# Antibody contacts on bacterial translational initiation factor 1

## The target and its site

The target was bacterial translational initiation factor 1, and the sequence used may represent a single domain. The site was a patch of short strands and neighbouring loops, and the binder was an antibody Fv. All structures and binding effects described here were inferred by computation, and none was observed in an experiment.

Target sequence: MEIFGGIVERGEVSQVHQDGYIISSLDRNGIITRPIKPVGTESYKAGDRVYYFIFNDGTGRIICGM

Starting antibody: VH: EVQLQQSGAELVRAGSSVKMSCKASGYTFTDYYMNWVKQRPGQGLEWIGYINPDNDATKYNEKFKGKTTLTVDKSSSTAYMQLRSLTSEDSAVYFCARLPDYSSEDYEGYWGQGTTLTVSS VL: DIQMTQTTSSLSASLGDRVTISCRASQDIYNYLNWYQQKPDGTVKLLIYYSSKLQSGVPSRFSGSGSGTDYSLTISNLEQEDIATYFCQQSVVAPYTFGGGTKLEIK

Backbone model:
């Protein structure tokens, strides 16, 4: 199956970074995101579990808390 | 001054359990995570896990889940690590450490002196 | 898990030299990289956090640099007390893995 828009995954906030949040994938072992921002206004802290998406170029957003 | 004082060397039999301690002083114990690190002779350092002394939340390296239990006693500012079902692979020096965490604005690191564990058959 | 590689396991240098110790991560760690010194007696202390920031009390002859996957520790004007093993560690995601270490000796 080809992925045309991106991947939606479950993740855990690993770092609260100054340009967003670094998310550790719960669906793909050993994968972290670049810093990404929420689509909404919600704030997160390290350890929070979230739904997020990532496009093939590494851009993406946090959708919401789990 | 910040100090992490660890308990003395242990010589234990294979199959048994051991519990070692790390007493913190010079800072507010409950404000910072306590990490544990293993070093076998001729080998590098392995991160075991941490405990948050404020709420007892833990995170473990998956390799050490089932082997290790991390606990704290807030009243004595002391962290503990228990290792169970000991084998010769558990013979190592074990450090407690407050490690820096830039995203939580903790810019300092402090290490205990290490506790040597020798597991005999 | 993020793999941390220090390809040089042992390094010899003379007093007064400038030495550079390298560390490579298996993926971008966004400068969440610490350097530690372990003296021959086994004691460990933090030198550098967040790639380039010096721990209080560490001599200014120690410096850190790098980004992405490639990081370095530089010791300028090497002194006898700098005999130690140097470890990098990523702190971006658990498990917080260490490099294999670089043992520095004075010849």
């Amino acid at each position: 199956m080809e992925i045309f828009g991106g991947i939606v995954e479950r993740g855990e906030v690993s770092q609260v970074h100054q340009d967003g949040y670094i998310i550790s994938s719960l669906d793909r072992n050993g994968i972290i995101t670049r810093p990404i921002k929420p689509v909404g206004t919600e704030s997160y802290k390290a350890g929070d579990r979230v739904y997020y998406f990532i496009f093939n170029d590494g851009t993406g957003r946090i959708i919401c808390g789990m | 001054e910040v100090q992490l004082q660890q308990s003395g060397a242990e010589l234990v039999r294979a199959g048994s359990s051991v519990k070692m301690s790390c007493k913190a002083s010079g800072y507010t114990f409950t404000d910072y995570y306590m990490n544990w690190v293993k070093q076998r002779p001729g080998q590098g350092l392995e991160w075991i896990g941490y405990i948050n002394p404020d709420n007892d939340a833990t995170k473990y390296n998956e390799k050490f889940k089932g082997k290790t239990t991390l606990t704290v006693d807030k009243s004595s500012s002391t962290a503990y690590m228990q290792l169970r079902s000991l084998t010769s692979e558990d013979s190592a020096v074990y450090f407690c450490a407050r490690l820096p965490d830039y995203s939580s604005e903790d810019y300092e690191g402090y290490w205990g002196q290490g506790t040597t564990l020798t597991v005999s058959s | 898990d993020i793999q941390m590689t220090q390809t040089t396991s042992s390094l010899s240098a003379s007093l007064g030299d400038r030495v550079t110790i390298s560390c490579r991560a298996s993926q971008d760690i966004y400068n969440y990289l610490n350097w530690y010194q372990q003296k021959p007696d086994g004691t460990v202390k933090l030198l550098i956090y967040y790639s380039s920031k010096l721990q209080s009390g560490v001599p200014s002859r120690f410096s850190g640099s790098g980004s992405g996957t490639d990081y370095s520790l530089t010791i300028s004007n090497l002194e006898q007390e700098d005999i130690a093993t140097y470890f990098c560690q990523q702190s971006v995601v658990a498990p917080y893995t260490f490099g294999g270490g670089t043992k520095l000796e004075i010849k």

Heavy- and light-chain residues carry the prefixes H: and L: and are numbered sequentially along each chain. Residues without a prefix belong to the target.

The strands of the site supplied E12, S14 through H17, I22, S24 and G47, while the loops supplied Q18, D19, I32 through P35, K45 and A46. In the starting model, CDR-L1 and CDR-L3 made most of the contacts. On the heavy chain, H:K59 formed a salt bridge with E12, and H:S103 hydrogen-bonded to Q15 and rested against V16. Each variant was built from and compared with the baseline, meaning the best design up to that point.

## The light-chain loops and CDR-H3

The first variant combined L:Y32P and L:S91P. In CDR-L1, L:Y32 had packed against Q15, H17 and I22 and hydrogen-bonded to H17, while in CDR-L3 the backbone of L:S91 had bonded to Q15. The variant ranked worse. L:P91 kept the backbone bond, and L:P32 still touched Q15 and I22 but no longer reached H17. New contacts from the L:Y30 backbone to H17 and from H:S103 to K45 did not compensate. Proline restricts the backbone and may have strained either loop, although the two mutations could not be judged separately.

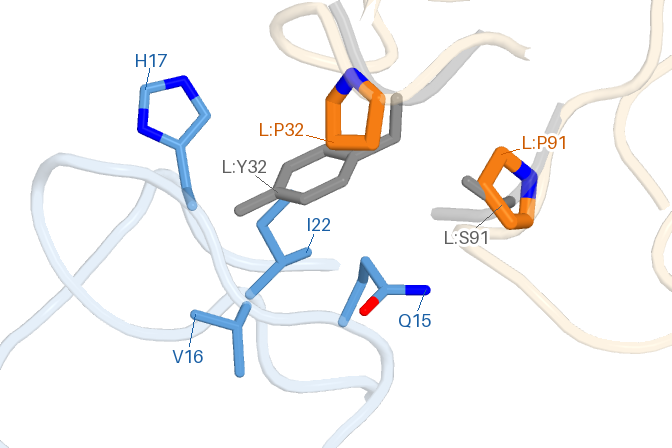
L:Y32P and L:S91P near Q15, V16, H17 and I22, with the old binder laid onto the new pose, old side chains in gray, new ones in orange and target residues in blue. Dashes in these pictures mark polar contacts in a single prediction; the text goes by what most predictions agree on, which may be fewer bonds.

L:Y30L changed a CDR-L1 tyrosine that lay across I22, I32, R34 and P35. The result was expected to be a weaker binder. Leucine only grazed I22, I32 and T33, and the bond between L:Y32 and H17 disappeared, although H:Y33 gained contact with A46 and H:Y102 with Q15. A branched aliphatic side chain probably covered this patch less well than a broad, flat ring.

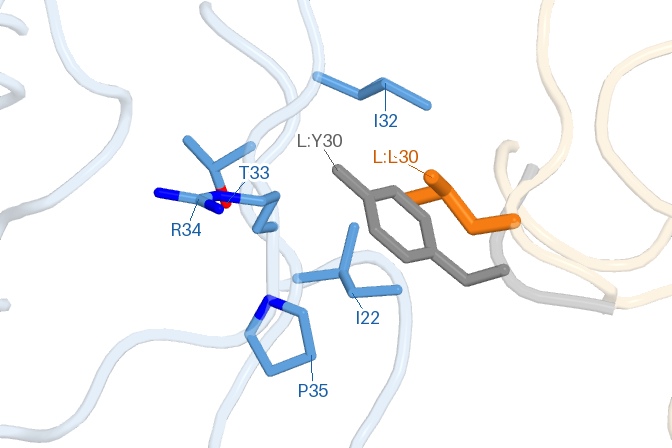
L:Y30L beside I22, I32, T33, R34 and P35.

H:E105D shortened an acidic CDR-H3 residue that had no persistent contact with the target. The ranking was essentially unchanged. Aspartate also stayed clear of the target, and H:S103 lost its packing against V16. Keeping the same charge outside the contact area plausibly left little to gain or lose.

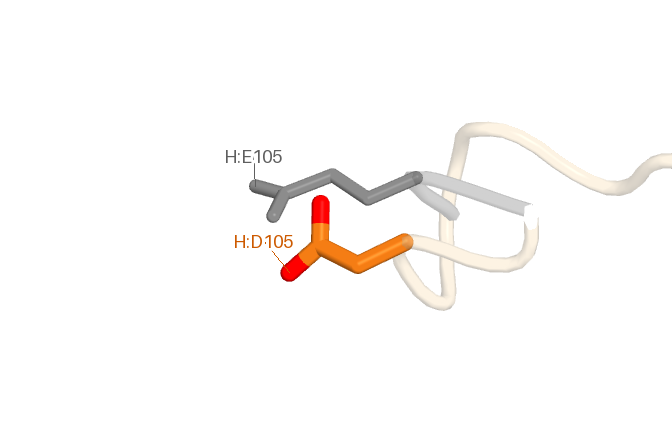
H:E105D, with no target residue close enough to be drawn.

L:Y30R and L:Y32R together replaced both CDR-L1 tyrosines, which had covered the surface from Q15 and H17 across I22 to P35. This variant ranked far worse, and no reliable binding pose emerged. Two flexible, positively charged side chains were likely a poor match for the exposed isoleucines and the nearby R34, but neither mutation was tested alone.

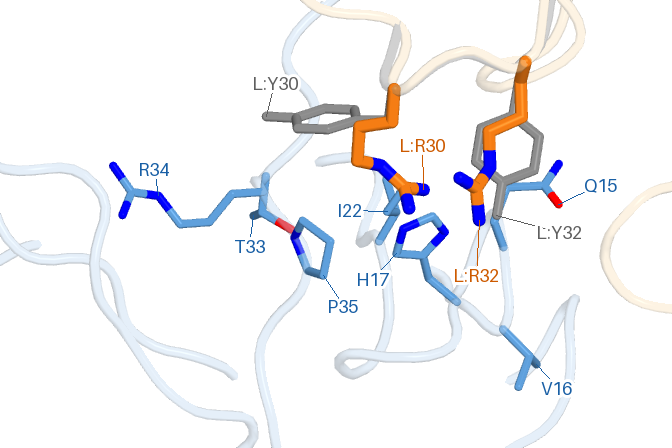
L:Y30R and L:Y32R laid onto the earlier design's pose, near Q15, H17, I22, R34 and P35.

## CDR-L3 and its neighbour L:32

L:V92Y altered a CDR-L3 residue with two roles: its backbone hydrogen-bonded to S14 and Q15, and its side chain packed against I22 and I32. A much weaker binder was predicted. The complex could not be modelled with confidence, so no new contacts could be assigned. Valine seemed to occupy a tight space, where a tyrosine ring could have pushed the loop away from its backbone partners.

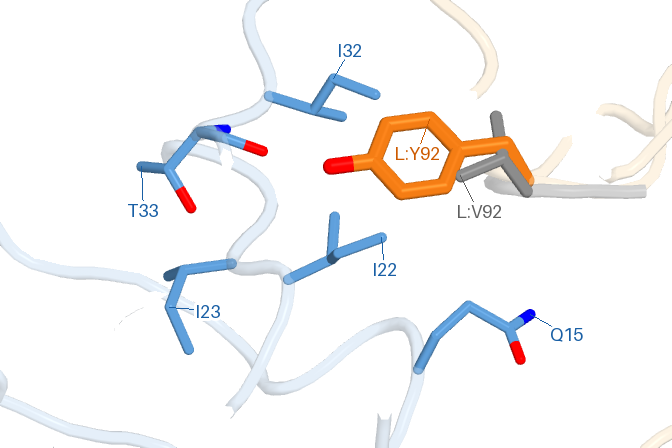
L:V92Y laid onto the earlier design's pose, among Q15, I22, I23, I32 and T33.

The next variant paired L:V92Q with L:V93L, changing the valine that sat against I22 and I32 and the adjacent one that touched I32. It ranked far below the baseline, and its position on the target was uncertain. Glutamine would have brought a longer, polar group against the two isoleucines, and leucine would have added bulk beside it. The result fitted a need for a compact nonpolar residue at L:92, though L:V93L may have contributed.

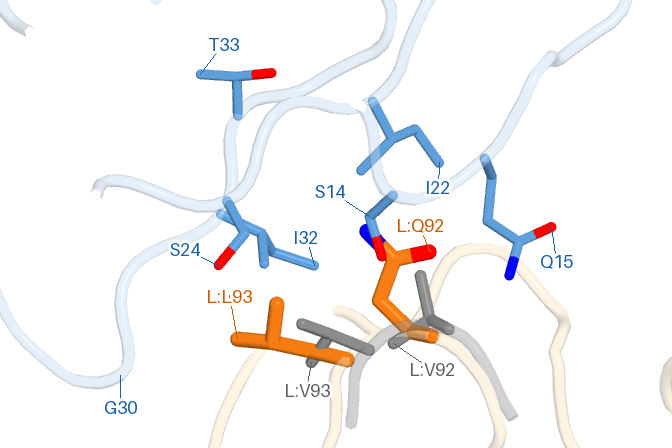
L:V92Q and L:V93L laid onto the earlier design's pose, near S14, Q15, I22, S24 and I32.

L:Y32F removed only the hydroxyl from the tyrosine that packed against Q15, H17 and I22 and bonded to H17. This variant ranked better and became the baseline. Phenylalanine retained all three packing partners without the hydrogen bond. The tyrosine's bond was therefore dispensable, perhaps because it did not repay the cost of taking the hydroxyl out of water.

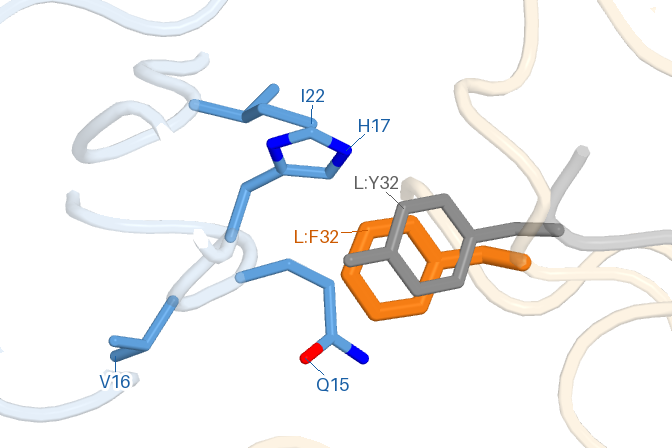
L:Y32F beside Q15, V16, H17 and I22.

L:S91Q and L:V92N were then introduced together. In the new baseline, the backbones of these residues bonded to Q15 and S14 respectively, and L:V92 still packed against I22 and I32. The pair was expected to bind much more weakly, and it yielded no trustworthy pose. Asparagine is near valine in size but polar, so the loss suggested that L:92 needed hydrophobicity as well as a close fit. An effect of L:S91Q could not be excluded.

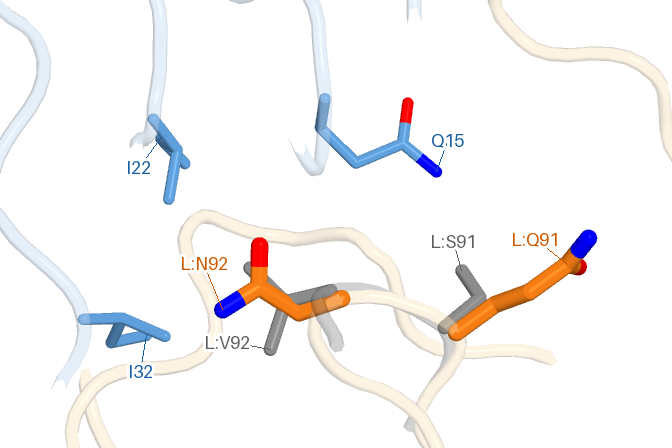
L:S91Q and L:V92N laid onto the earlier design's pose, near Q15, I22 and I32.

## CDR-L1 against I22 and the R34 loop

L:Y30D put a short acidic side chain in place of the ring that now rested on I22, R34 and P35. The ranking fell sharply, and the model did not settle on a dependable pose. Although aspartate might in principle have paired with R34, it offered little nonpolar surface for I22 and P35. As with leucine, losing the ring was the likely problem, here compounded by a charge.

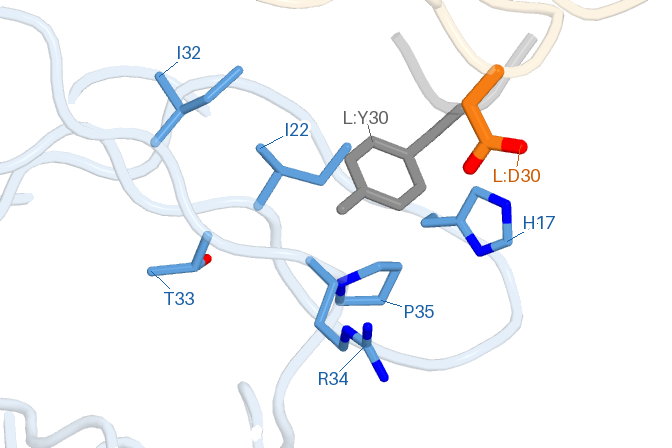
L:Y30D laid onto the earlier design's pose, near I22, I32, T33, R34 and P35.

L:Y30F removed the hydroxyl from that same tyrosine over I22, R34 and P35. The variant ranked worse than the baseline. Phenylalanine kept those contacts and added I32 and T33. On the heavy chain, H:Y33 packed against A46 and bonded to its backbone, and H:Y102 met Q15, while H:S103 lost its hydrogen bond to Q15. The contacts, broader overall, did not clearly account for the decline.

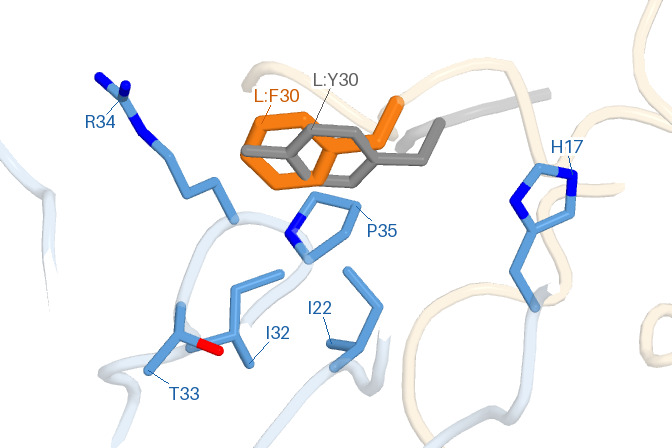
L:Y30F near H17, I22, I32, T33, R34 and P35.

L:Y30F was next combined with L:F32S, so that the ring over I22, R34 and P35 lost its hydroxyl and the ring against Q15, H17 and I22 gave way to serine. This combination was expected to be a stronger binder, and both mutations were carried forward. L:S32 gave up the ring's packing and hydrogen-bonded to H17. The L:F30 contacts and heavy-chain changes matched those of L:Y30F alone, so L:F32S made the difference in this background. A small side chain may have relieved crowding beside L:F30 while offering H17 a better-placed hydroxyl than tyrosine had. Serine was never tested alongside L:Y30.

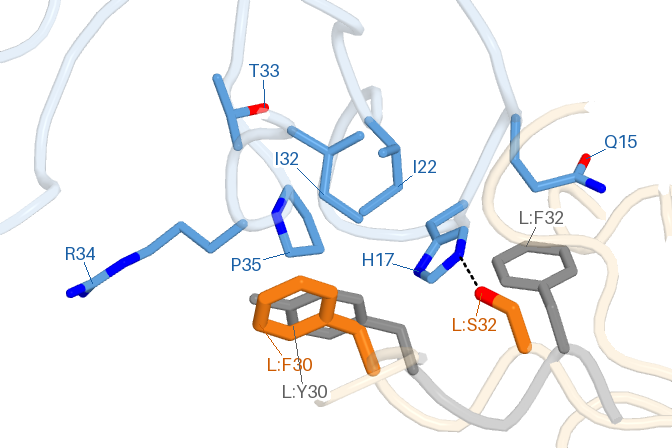
L:Y30F and L:F32S near Q15, H17, I22, R34 and P35.

## L:91 and the heavy-chain loops

L:S91R replaced a serine that now bonded to Q15 through both its backbone and its side chain. The variant ranked level with the baseline and was not adopted. Arginine preserved the backbone bond only. Elsewhere, L:K53 gained a hydrogen bond to Q18, and L:F30 lost contact with I32. The tolerance for so different a residue suggested that the main chain provided the important contact at L:91.

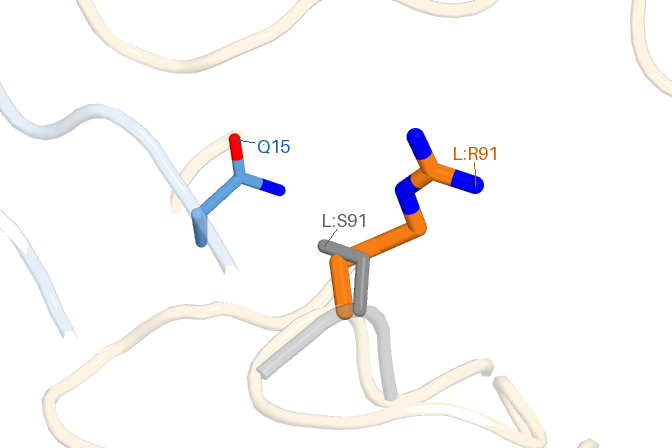
L:S91R beside Q15.

H:Y33F and H:S103I were tested as a pair. In CDR-H1, H:Y33 had packed against A46 and bonded to its backbone, while in CDR-H3, H:S103 had rested against V16. The variant ranked far worse. Both new side chains kept their packing partners, but phenylalanine could not form the A46 bond. H:Y102 also lost its backbone-to-backbone bonds with V16 and Q18, and L:F30 left I32. New contacts from L:Y50 and L:K53 to Q18 did not offset this. The bulkier isoleucine may have displaced CDR-H3 from the target's backbone, but the missing tyrosine hydroxyl could also have been responsible.

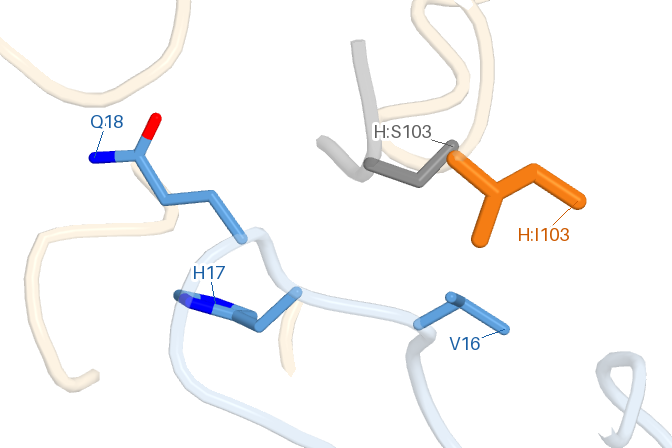
H:S103I near V16, H17 and Q18.

Another variant joined H:E108K to L:S91R. H:E108, in CDR-H3, had no lasting target contact, and L:S91 had its backbone and side-chain bonds to Q15. The pair ranked better and formed the new baseline. H:K108 did not engage the target, and L:R91 again kept just the backbone bond. L:Y50 gained a hydrogen bond to H17, while the H:Y102 bond to Q18 and the L:F30 contact with I32 were lost. Because L:S91R alone had been neutral, the gain pointed to H:E108K, by itself or together with the arginine. Reversing a charge in the acidic CDR-H3 may have altered the loop's shape, but direct contacts did not explain the result.

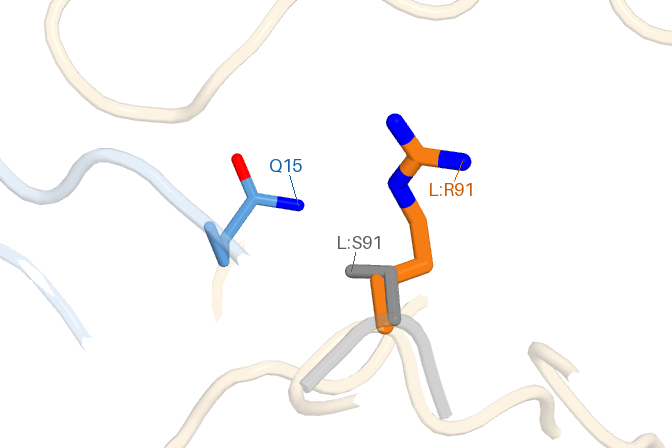
L:S91R beside Q15, in the variant that also carried H:E108K.

H:N52D in CDR-H2 and H:E105D in CDR-H3 changed two residues that made no consistent contact with the target. Predicted binding stayed about the same, so the baseline was kept. H:D52 formed a salt bridge with K45, H:D105 bonded to Q18, and H:Y102 regained its backbone bond to Q18, while H:S103 lost its backbone bond to V16. The gains may have been cancelled by that loss, or may have been worth little because exposed polar groups already interact well with water.

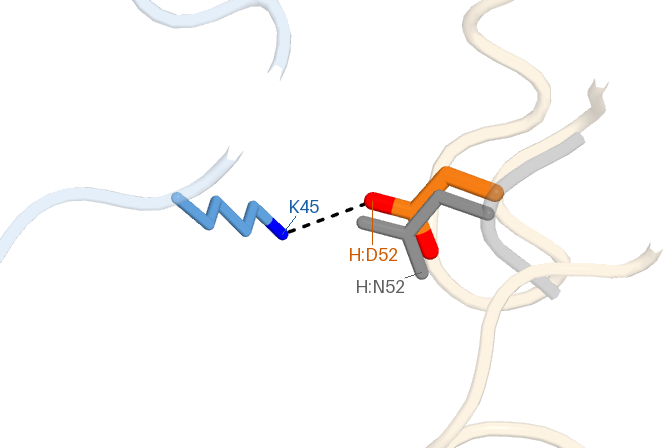
H:N52D beside K45.

H:Y33N and H:D101G altered the tyrosine that packed on and bonded to A46, along with a CDR-H3 aspartate that lay against V16. This variant was expected to be a far weaker binder, and its binding pose was unresolved. Asparagine probably could not reproduce the reach of the tyrosine, and glycine removed a side chain while making CDR-H3 more flexible. Both variants that changed H:Y33 thus fared poorly, but each also carried a CDR-H3 mutation.

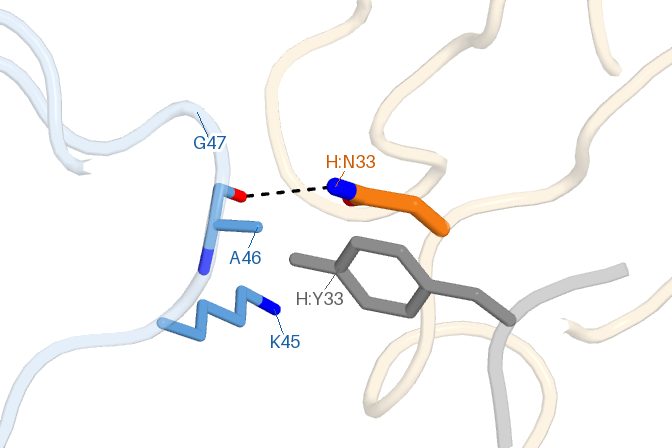
H:Y33N laid near K45, A46 and G47.

H:A57N in CDR-H2 and H:P100S in CDR-H3 affected positions that did not regularly touch the target. The ranking showed no appreciable change, and neither mutation was retained. The new residues likewise made no stable contacts, consistent with both positions lying outside the binding surface.

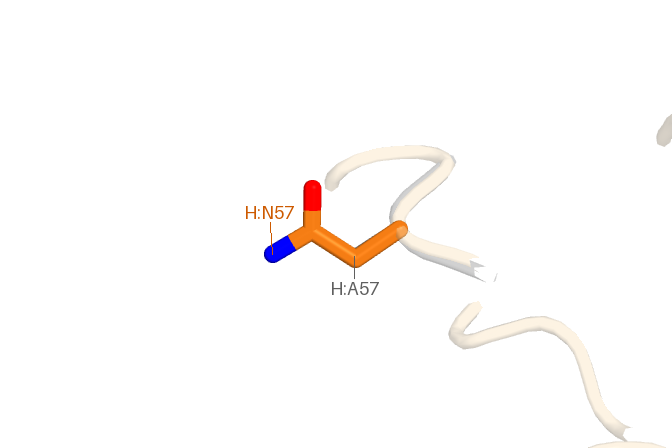
H:A57N, with no target residue within drawing range.

## The interface as a whole

The best design carried L:Y30F, L:Y32S, L:S91R and H:E108K. It ranked far better than the starting antibody, and its interface was predicted with confidence.

Final antibody: VH: EVQLQQSGAELVRAGSSVKMSCKASGYTFTDYYMNWVKQRPGQGLEWIGYINPDNDATKYNEKFKGKTTLTVDKSSSTAYMQLRSLTSEDSAVYFCARLPDYSSEDYKGYWGQGTTLTVSS VL: DIQMTQTTSSLSASLGDRVTISCRASQDIFNSLNWYQQKPDGTVKLLIYYSSKLQSGVPSRFSGSGSGTDYSLTISNLEQEDIATYFCQQRVVAPYTFGGGTKLEIK

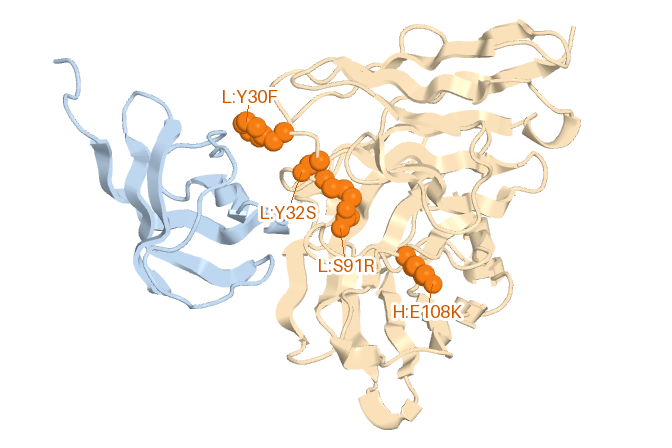
The whole final complex, with the target in pale blue, the binder in pale orange and side chains that differ from the start as orange spheres.

On the nonpolar patch, the predictions favored compact valine at L:92 against I22 and I32, with L:V93 alongside, and an aromatic ring at L:30 over I22 and the T33 to P35 loop. The preferred ring depended on L:32. Tyrosine did better next to L:F32, but the best pairing tested was L:F30 with a small serine bonded to H17.

The strand from S14 to H17 was held largely through backbone hydrogen bonds, with L:V92 and L:Y96 meeting S14, L:R91 meeting Q15, and H:Y102 and H:S103 meeting V16. L:Y50 also engaged H17. Serine and arginine were both accepted at L:91, and lysine was favored at H:108 when L:R91 was present. H:Y33 and H:Y50 contacted the A46 and G47 loop region, and H:K59 paired with E12, although the contribution of each was not isolated.

The predictions disfavored bulky or polar residues at L:92, aliphatic or charged residues at L:30, the paired prolines at L:32 and L:91, and changes to H:Y33 combined with changes at H:101 or H:103. Extra polar contacts at the rim brought no net gain. Overall, they favored a binder that fitted closely over the two isoleucines while keeping its loops hydrogen-bonded to the adjacent strand.